Researcher: The target is a winged helix-turn-helix domain-containing protein from Bacteroidales.

Target sequence: MVTFDGITQNLSARQTDILVLLAQSIGQLVPRDEILDTVWGNSSYANSMSLNVQITYLRHILALDTTVKIISIKKKGYILQITS

Starting nanobody, numbered sequentially along its chain: QVQLVESGGGLVQAGGSLRLSCAVSGRTISDNFIGWFRQAPGKEREFVATILWILGFALYADSVKGRFTISRDTAKNMVFLQMNSLKIEDTALYYCAVTRRNTKVPVITEEAYEYWGQGTQVTVSS

All structures and effects here come from comparing computer predictions, not from measurements.

What is the net effect on binding of L59A, in CDR2?

Modeller: A large predicted loss. The binder's Leu59 rests against Val20 on a target helix, and with alanine there is no reliable binding pose. The longer hydrophobic side chain is probably needed to reach that surface.

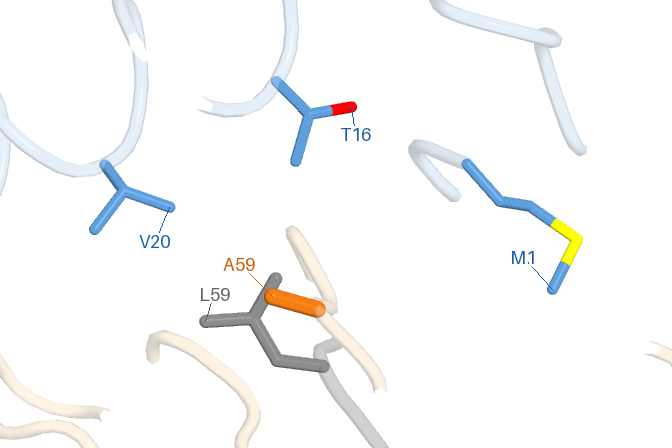
L59A near the target's Met1, Thr16 and Val20, with the old side chain gray, the new one orange and target residues blue. In every panel, a dashed line is a polar contact in that particular model; the discussion ignores those that don't recur across predictions.

Researcher: Is a variant with D31E in CDR1 and I54V and F57M in CDR2 stronger or weaker than the starting design?

Modeller: Stronger, as predicted, so it becomes the best design so far. Glu31 keeps the contact with the target's Ile26, and residue 54 moves from target Val68 to Ile82. Met57 retains target Val2, Leu19 and Val20 but gives up Leu11 and Thr16, while the binder's Leu55 gains a backbone hydrogen bond with target Thr3. Flexible methionine may settle more easily than a ring, but no single change can take the credit.

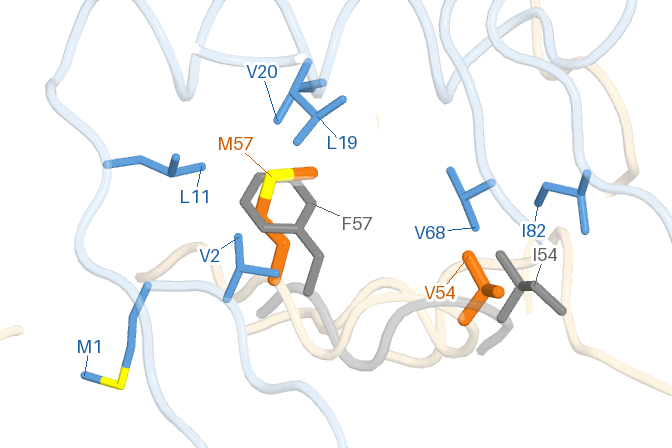
F57M and I54V with the target's Val2, Leu19, Val20, Val68 and Ile82.

Researcher: Does R101F, in CDR3, reduce affinity?

Modeller: No, predicted affinity stays about the same, and the change is not kept. Neither side chain makes a lasting contact with the target, which may be why exchanging a charge for a ring matters so little.

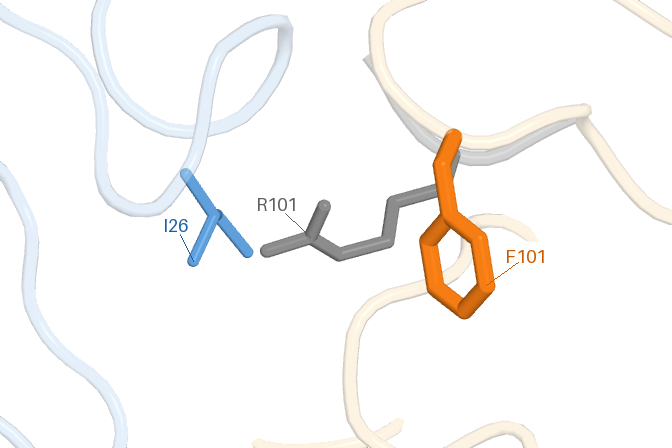
R101F beside the target's Ile26.

Researcher: Tell me if M57K, R101S and V105S compromise binding.

Modeller: Yes, predicted binding is compromised. Lys57 hydrogen-bonds to the target's Thr16 and touches Met1 and Val2, but leaves Leu19 and Val20. A charged side chain plausibly suits that hydrophobic patch poorly. In CDR3, Ser101 makes no stable contact and Ser105, like valine, only grazes target Gln24, though either could contribute.

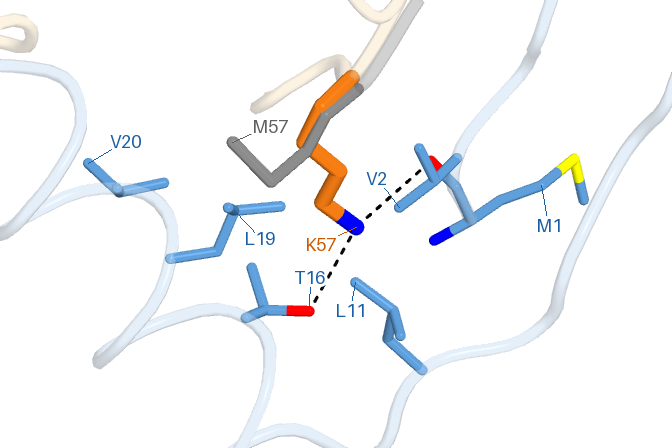
M57K among the target's Met1, Val2, Thr16, Leu19 and Val20.

Researcher: What do V54M, L59Q and P106Y do to binding overall?

Modeller: The prediction is a large net loss. Met54 touches target Val68 as well as Ile82, Tyr106 in CDR3 reaches target Thr38, and Met57 trades target Val2 for Thr16. Gln59 still meets target Val20, but a polar amide is a poor partner for valine. That is my suspicion, although this step cannot isolate it.

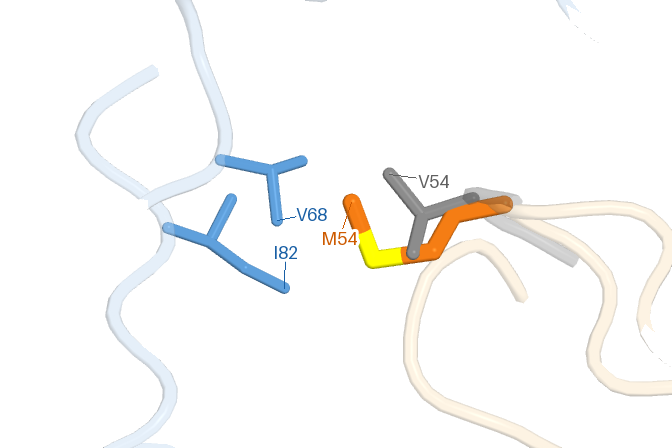
V54M with the target's Val68 and Ile82.

Researcher: Is the variant with L52K, G56S and V107R stronger or weaker than the best design so far?

Modeller: It is predicted to be far weaker, with no dependable pose. Beforehand, Leu52 in CDR2 lies against target Ala23, Gly56 skims target Met1 and Thr3, and Val107 in CDR3 sits against target Gln24, hydrogen-bonding to it through its backbone. Two long, charged side chains may be hard to fit where hydrophobic ones were.

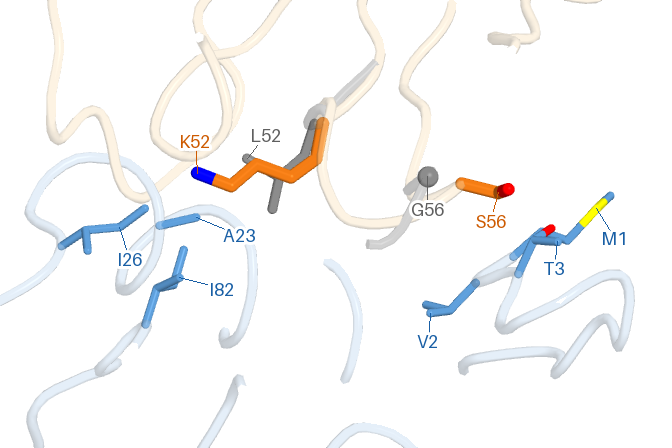
G56S and L52K, overlaid on the earlier pose, near the target's Met1, Thr3 and Ala23.

Researcher: Do L52G, A58S and N102A lower affinity?

Modeller: Yes, sharply in the prediction, and again the pose is uncertain. Glycine removes the side chain that met target Ala23. Alanine removes the amide of Asn102, a CDR3 residue that touched target Ser25 and hydrogen-bonded to the backbone of Ile26. Either loss could matter, whereas Ala58 only brushed target Met1.

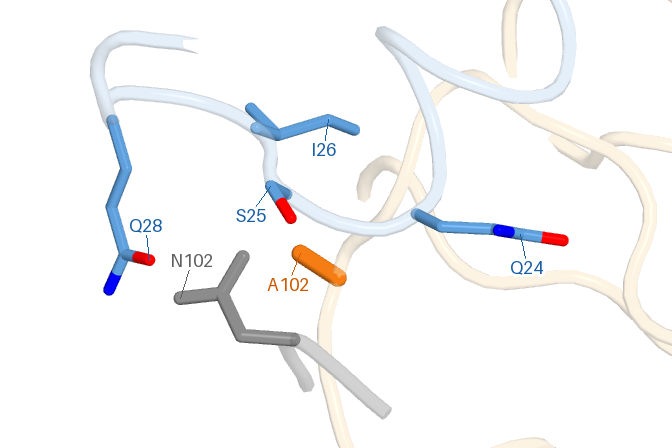
N102A, overlaid on the earlier pose, beside the target's Gln24, Ser25, Ile26 and Gln28.

Researcher: Is binding compromised by V105P?

Modeller: No, it is predicted to strengthen, and this becomes the best design so far. Pro105 hardly touches target Gln24, just like valine. Elsewhere, Glu31 gains contact with target Ile82 and Thr103 with Gln24, while the hydrogen bonds from Leu55 to target Thr3 and from Asn102 to Ile26 disappear. The contacts give no clear explanation, but proline may stiffen CDR3 in a useful shape.

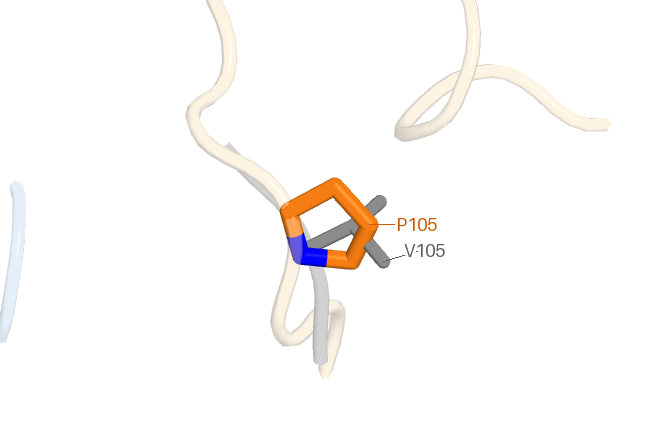
V105P, with no target residue near enough to be drawn.

Researcher: What is the net effect of G56R with V107A?

Modeller: A large loss in modelled binding. Arg56 only skims target Thr3 and Asp5, forming no salt bridge. Ala107 keeps the backbone hydrogen bond to target Gln24 but loses valine's packing against it. The binder's Glu31, Leu52 and Val54 also lose contact with target Ile82, Ala23 and Val68, respectively, suggesting a wider loosening.

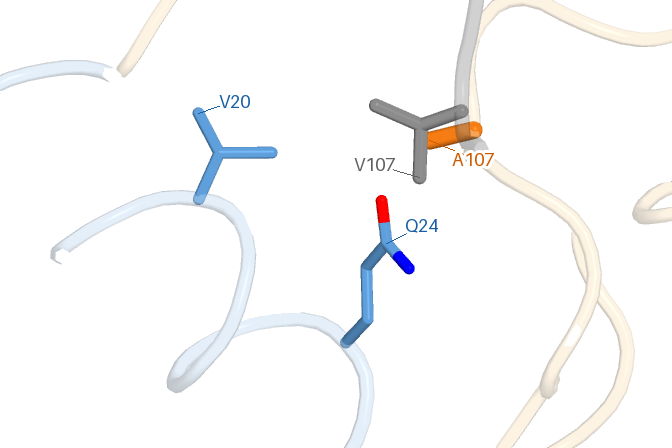
V107A near the target's Val20 and Gln24.

Researcher: Do A58G and T99A make a stronger or weaker binder?

Modeller: Neither, it is predicted to be about on par, so both are left behind. Gly58 and Gly56 form backbone hydrogen bonds with target Thr3 and Asp5, and Phe33 gains target Gln24. However, Leu52 loses target Ala23, and Met57 exchanges target Val20 for Phe4. These shifts may cancel out. Residue 99, in CDR3, has no steady contact either way.

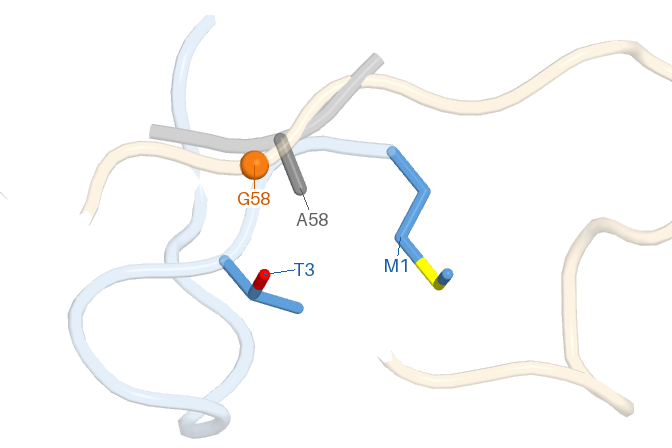
A58G beside the target's Met1 and Thr3.

Researcher: Does E31G reduce affinity?

Modeller: Yes, predicted affinity falls. Glu31 lies against the target's Ile26 and Ile82, whereas glycine only grazes them and Ala23. Asn102 regains its hydrogen bond to target Ile26, but that seems not to compensate. With two isoleucines as partners, glutamate's value is probably its reach rather than its charge.

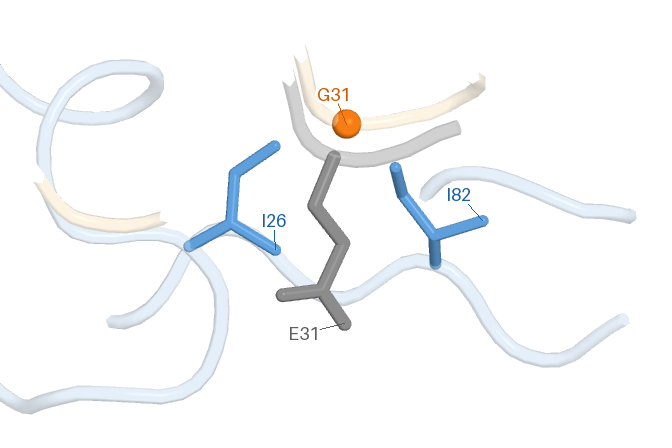
E31G with the target's Ile26 and Ile82.

Researcher: Tell me whether W53L and R100K compromise binding.

Modeller: They do, in the prediction. Neither position holds a steady target contact before or after, so direct contacts don't explain it. Leu52 and Val54 do lose target Ala23 and Val68, which hints that the bulky Trp53 between them supports CDR2, though the CDR3 change may also count.

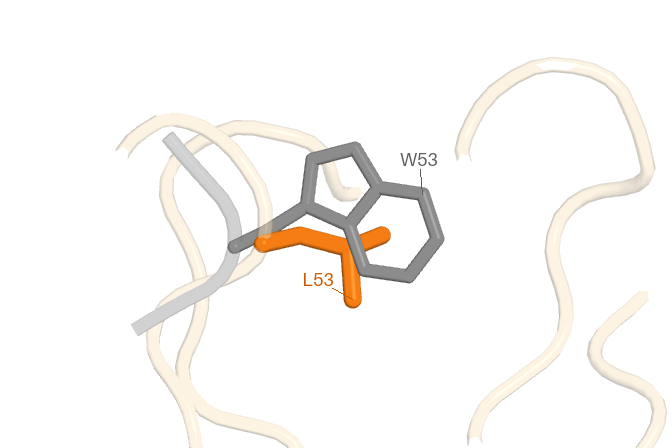
W53L, with no target residue within drawing distance.

Researcher: What is the overall effect of M57I and V107L?

Modeller: A predicted net loss. Ile57 keeps target Val2 and Leu19 but misses Val20, and Leu107 touches target Gln24 without valine's backbone hydrogen bond. Asn102 and Pro105 gain hydrogen bonds to target Ile26 and Gln24, but Thr103 loses one to Gln24, and contacts with target Ile82 and Val68 lapse. Both changes stay hydrophobic, so shape appears to matter too.

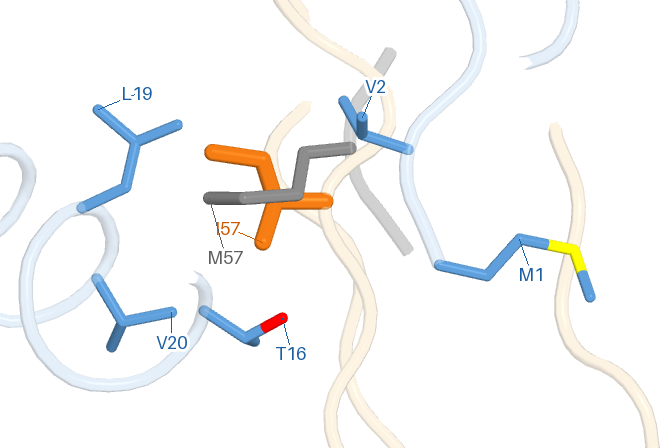
M57I near the target's Val2, Thr16, Leu19 and Val20.

Researcher: Is the variant with L55K and T103F stronger or weaker?

Modeller: It is predicted to be stronger, and is now the best design so far. Leu55 touched target Phe4, Leu62 and Val68. Lysine lays its carbon chain against Phe4, Val68 and Ile82, forms a salt bridge with Asp65 and hydrogen-bonds to Thr67. That chemistry suits a hydrophobic patch bordered by a polar loop.

Phe103 keeps threonine's packing and backbone hydrogen bonds with target Gln24. Met57 picks up target Phe4 and Thr8, and Phe33 picks up Gln24, while Glu31, Leu52 and Val54 each shed a contact. Lysine offers the more visible explanation, but the two changes arrive together.

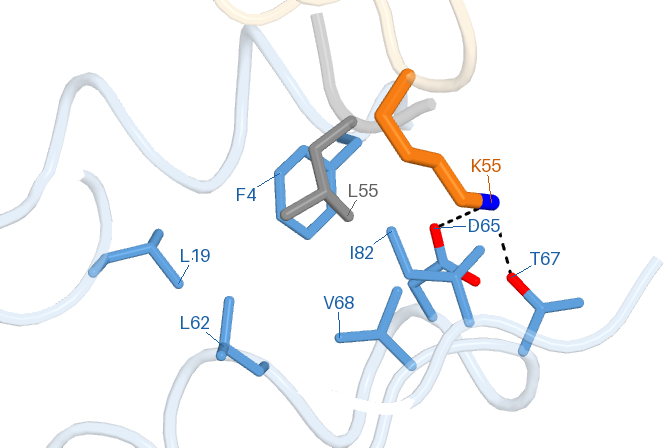
L55K with the target's Phe4, Asp65, Thr67, Val68 and Ile82.

Researcher: Do L59F, N102S and K104R reduce affinity?

Modeller: Yes, predicted affinity drops steeply, and the pose shifts. Phe59 spreads beyond target Val20 to Thr8, Thr16 and Leu19, but Ser102 loses asparagine's contacts with Gln24 and Gln28. Arg104 keeps the salt bridge to target Glu34 without lysine's packing. Ala58 and Phe103 lose backbone hydrogen bonds to target Asp5 and Gln24. The larger ring may push the binder out of place.

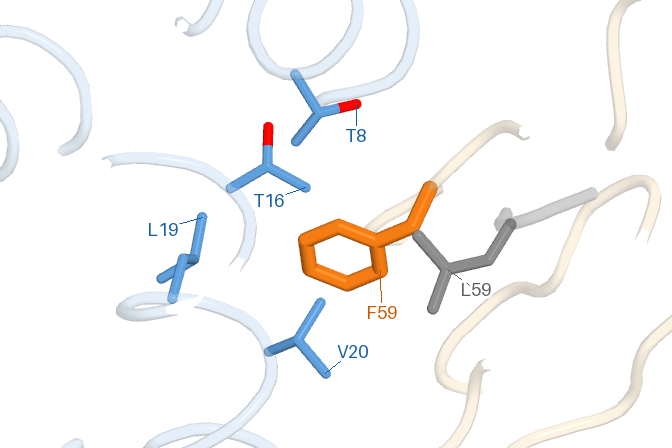
L59F against the target's Thr8, Thr16, Leu19 and Val20.

Researcher: Is binding compromised by M57F with F103T?

Modeller: Yes, returning to these starting residues weakens predicted binding. Phe57 adds target Thr16 and Val20 to methionine's Phe4, Thr8 and Leu19, and Thr103 meets target Gln24 just as phenylalanine does. The contacts don't account for the loss, and touching more residues is evidently no guarantee of a better fit.

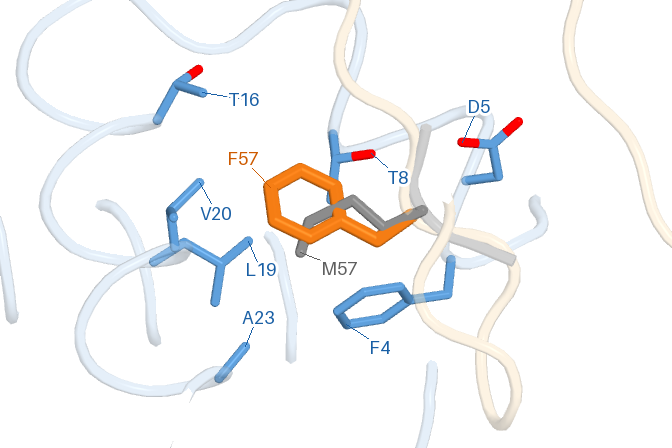
M57F among the target's Phe4, Thr8, Thr16, Leu19 and Val20.

Researcher: What is the net effect of L52V and V54I?

Modeller: A large predicted loss, with no trustworthy pose. In the best design so far, Leu52 rests on target Ile26 and Val54 on Ile82. Shortening one side chain and enlarging the other may spoil a close fit. Isoleucine at 54 was tolerated in the starting design, so I suspect position 52 more.

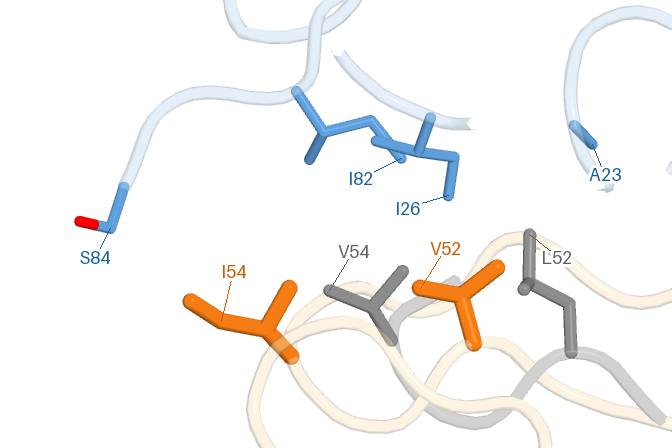
L52V and V54I near the target's Ala23, Ile26 and Ile82.

Researcher: Which design is best overall?

Modeller: The one carrying D31E, I54V, L55K, F57M, T103F and V105P. It has a confidently modelled interface and is predicted to bind far better than the starting design.

Final sequence: QVQLVESGGGLVQAGGSLRLSCAVSGRTISENFIGWFRQAPGKEREFVATILWVKGMALYADSVKGRFTISRDTAKNMVFLQMNSLKIEDTALYYCAVTRRNFKPPVITEEAYEYWGQGTQVTVSS

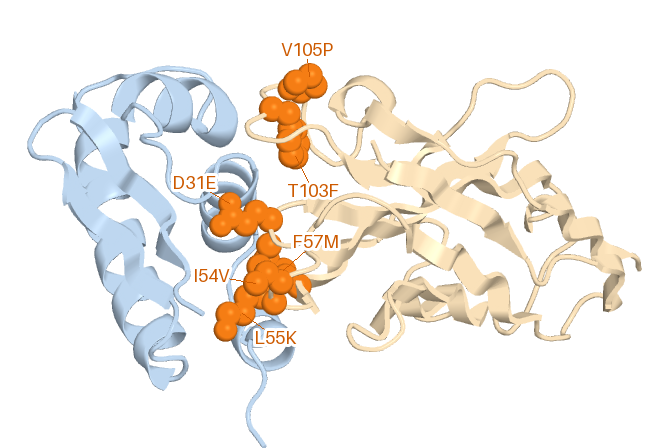
The final complex, with the target pale blue, the binder pale orange and side chains that differ from the start as orange spheres.

Researcher: What does this target want from a binder?

Modeller: The predictions favor closely fitted hydrophobic side chains in CDR2: Leu59 on target Val20, Met57 on Phe4, Thr8 and Leu19, Leu52 on Ile26, and Val54 on Ile82. Lys55 suits the edge of that surface, reaching target Asp65 and Thr67. In CDR1, they favor a side chain with some reach at 31, beside target Ile26, while Phe33 covers Ala23 and Gln24.

In CDR3, the favored design holds target Gln24 through the backbones of Asn102, Phe103, Pro105 and Val107, and pairs Lys104 with target Glu34. Position 101 appears tolerant.

The predictions argue against trimming Leu59 or Glu31. They also disfavor replacing Leu52, Gly56, Asn102 or Val107, making 59 polar or bulky, and putting a charge at 57, though those lessons rest on combined changes and are less certain.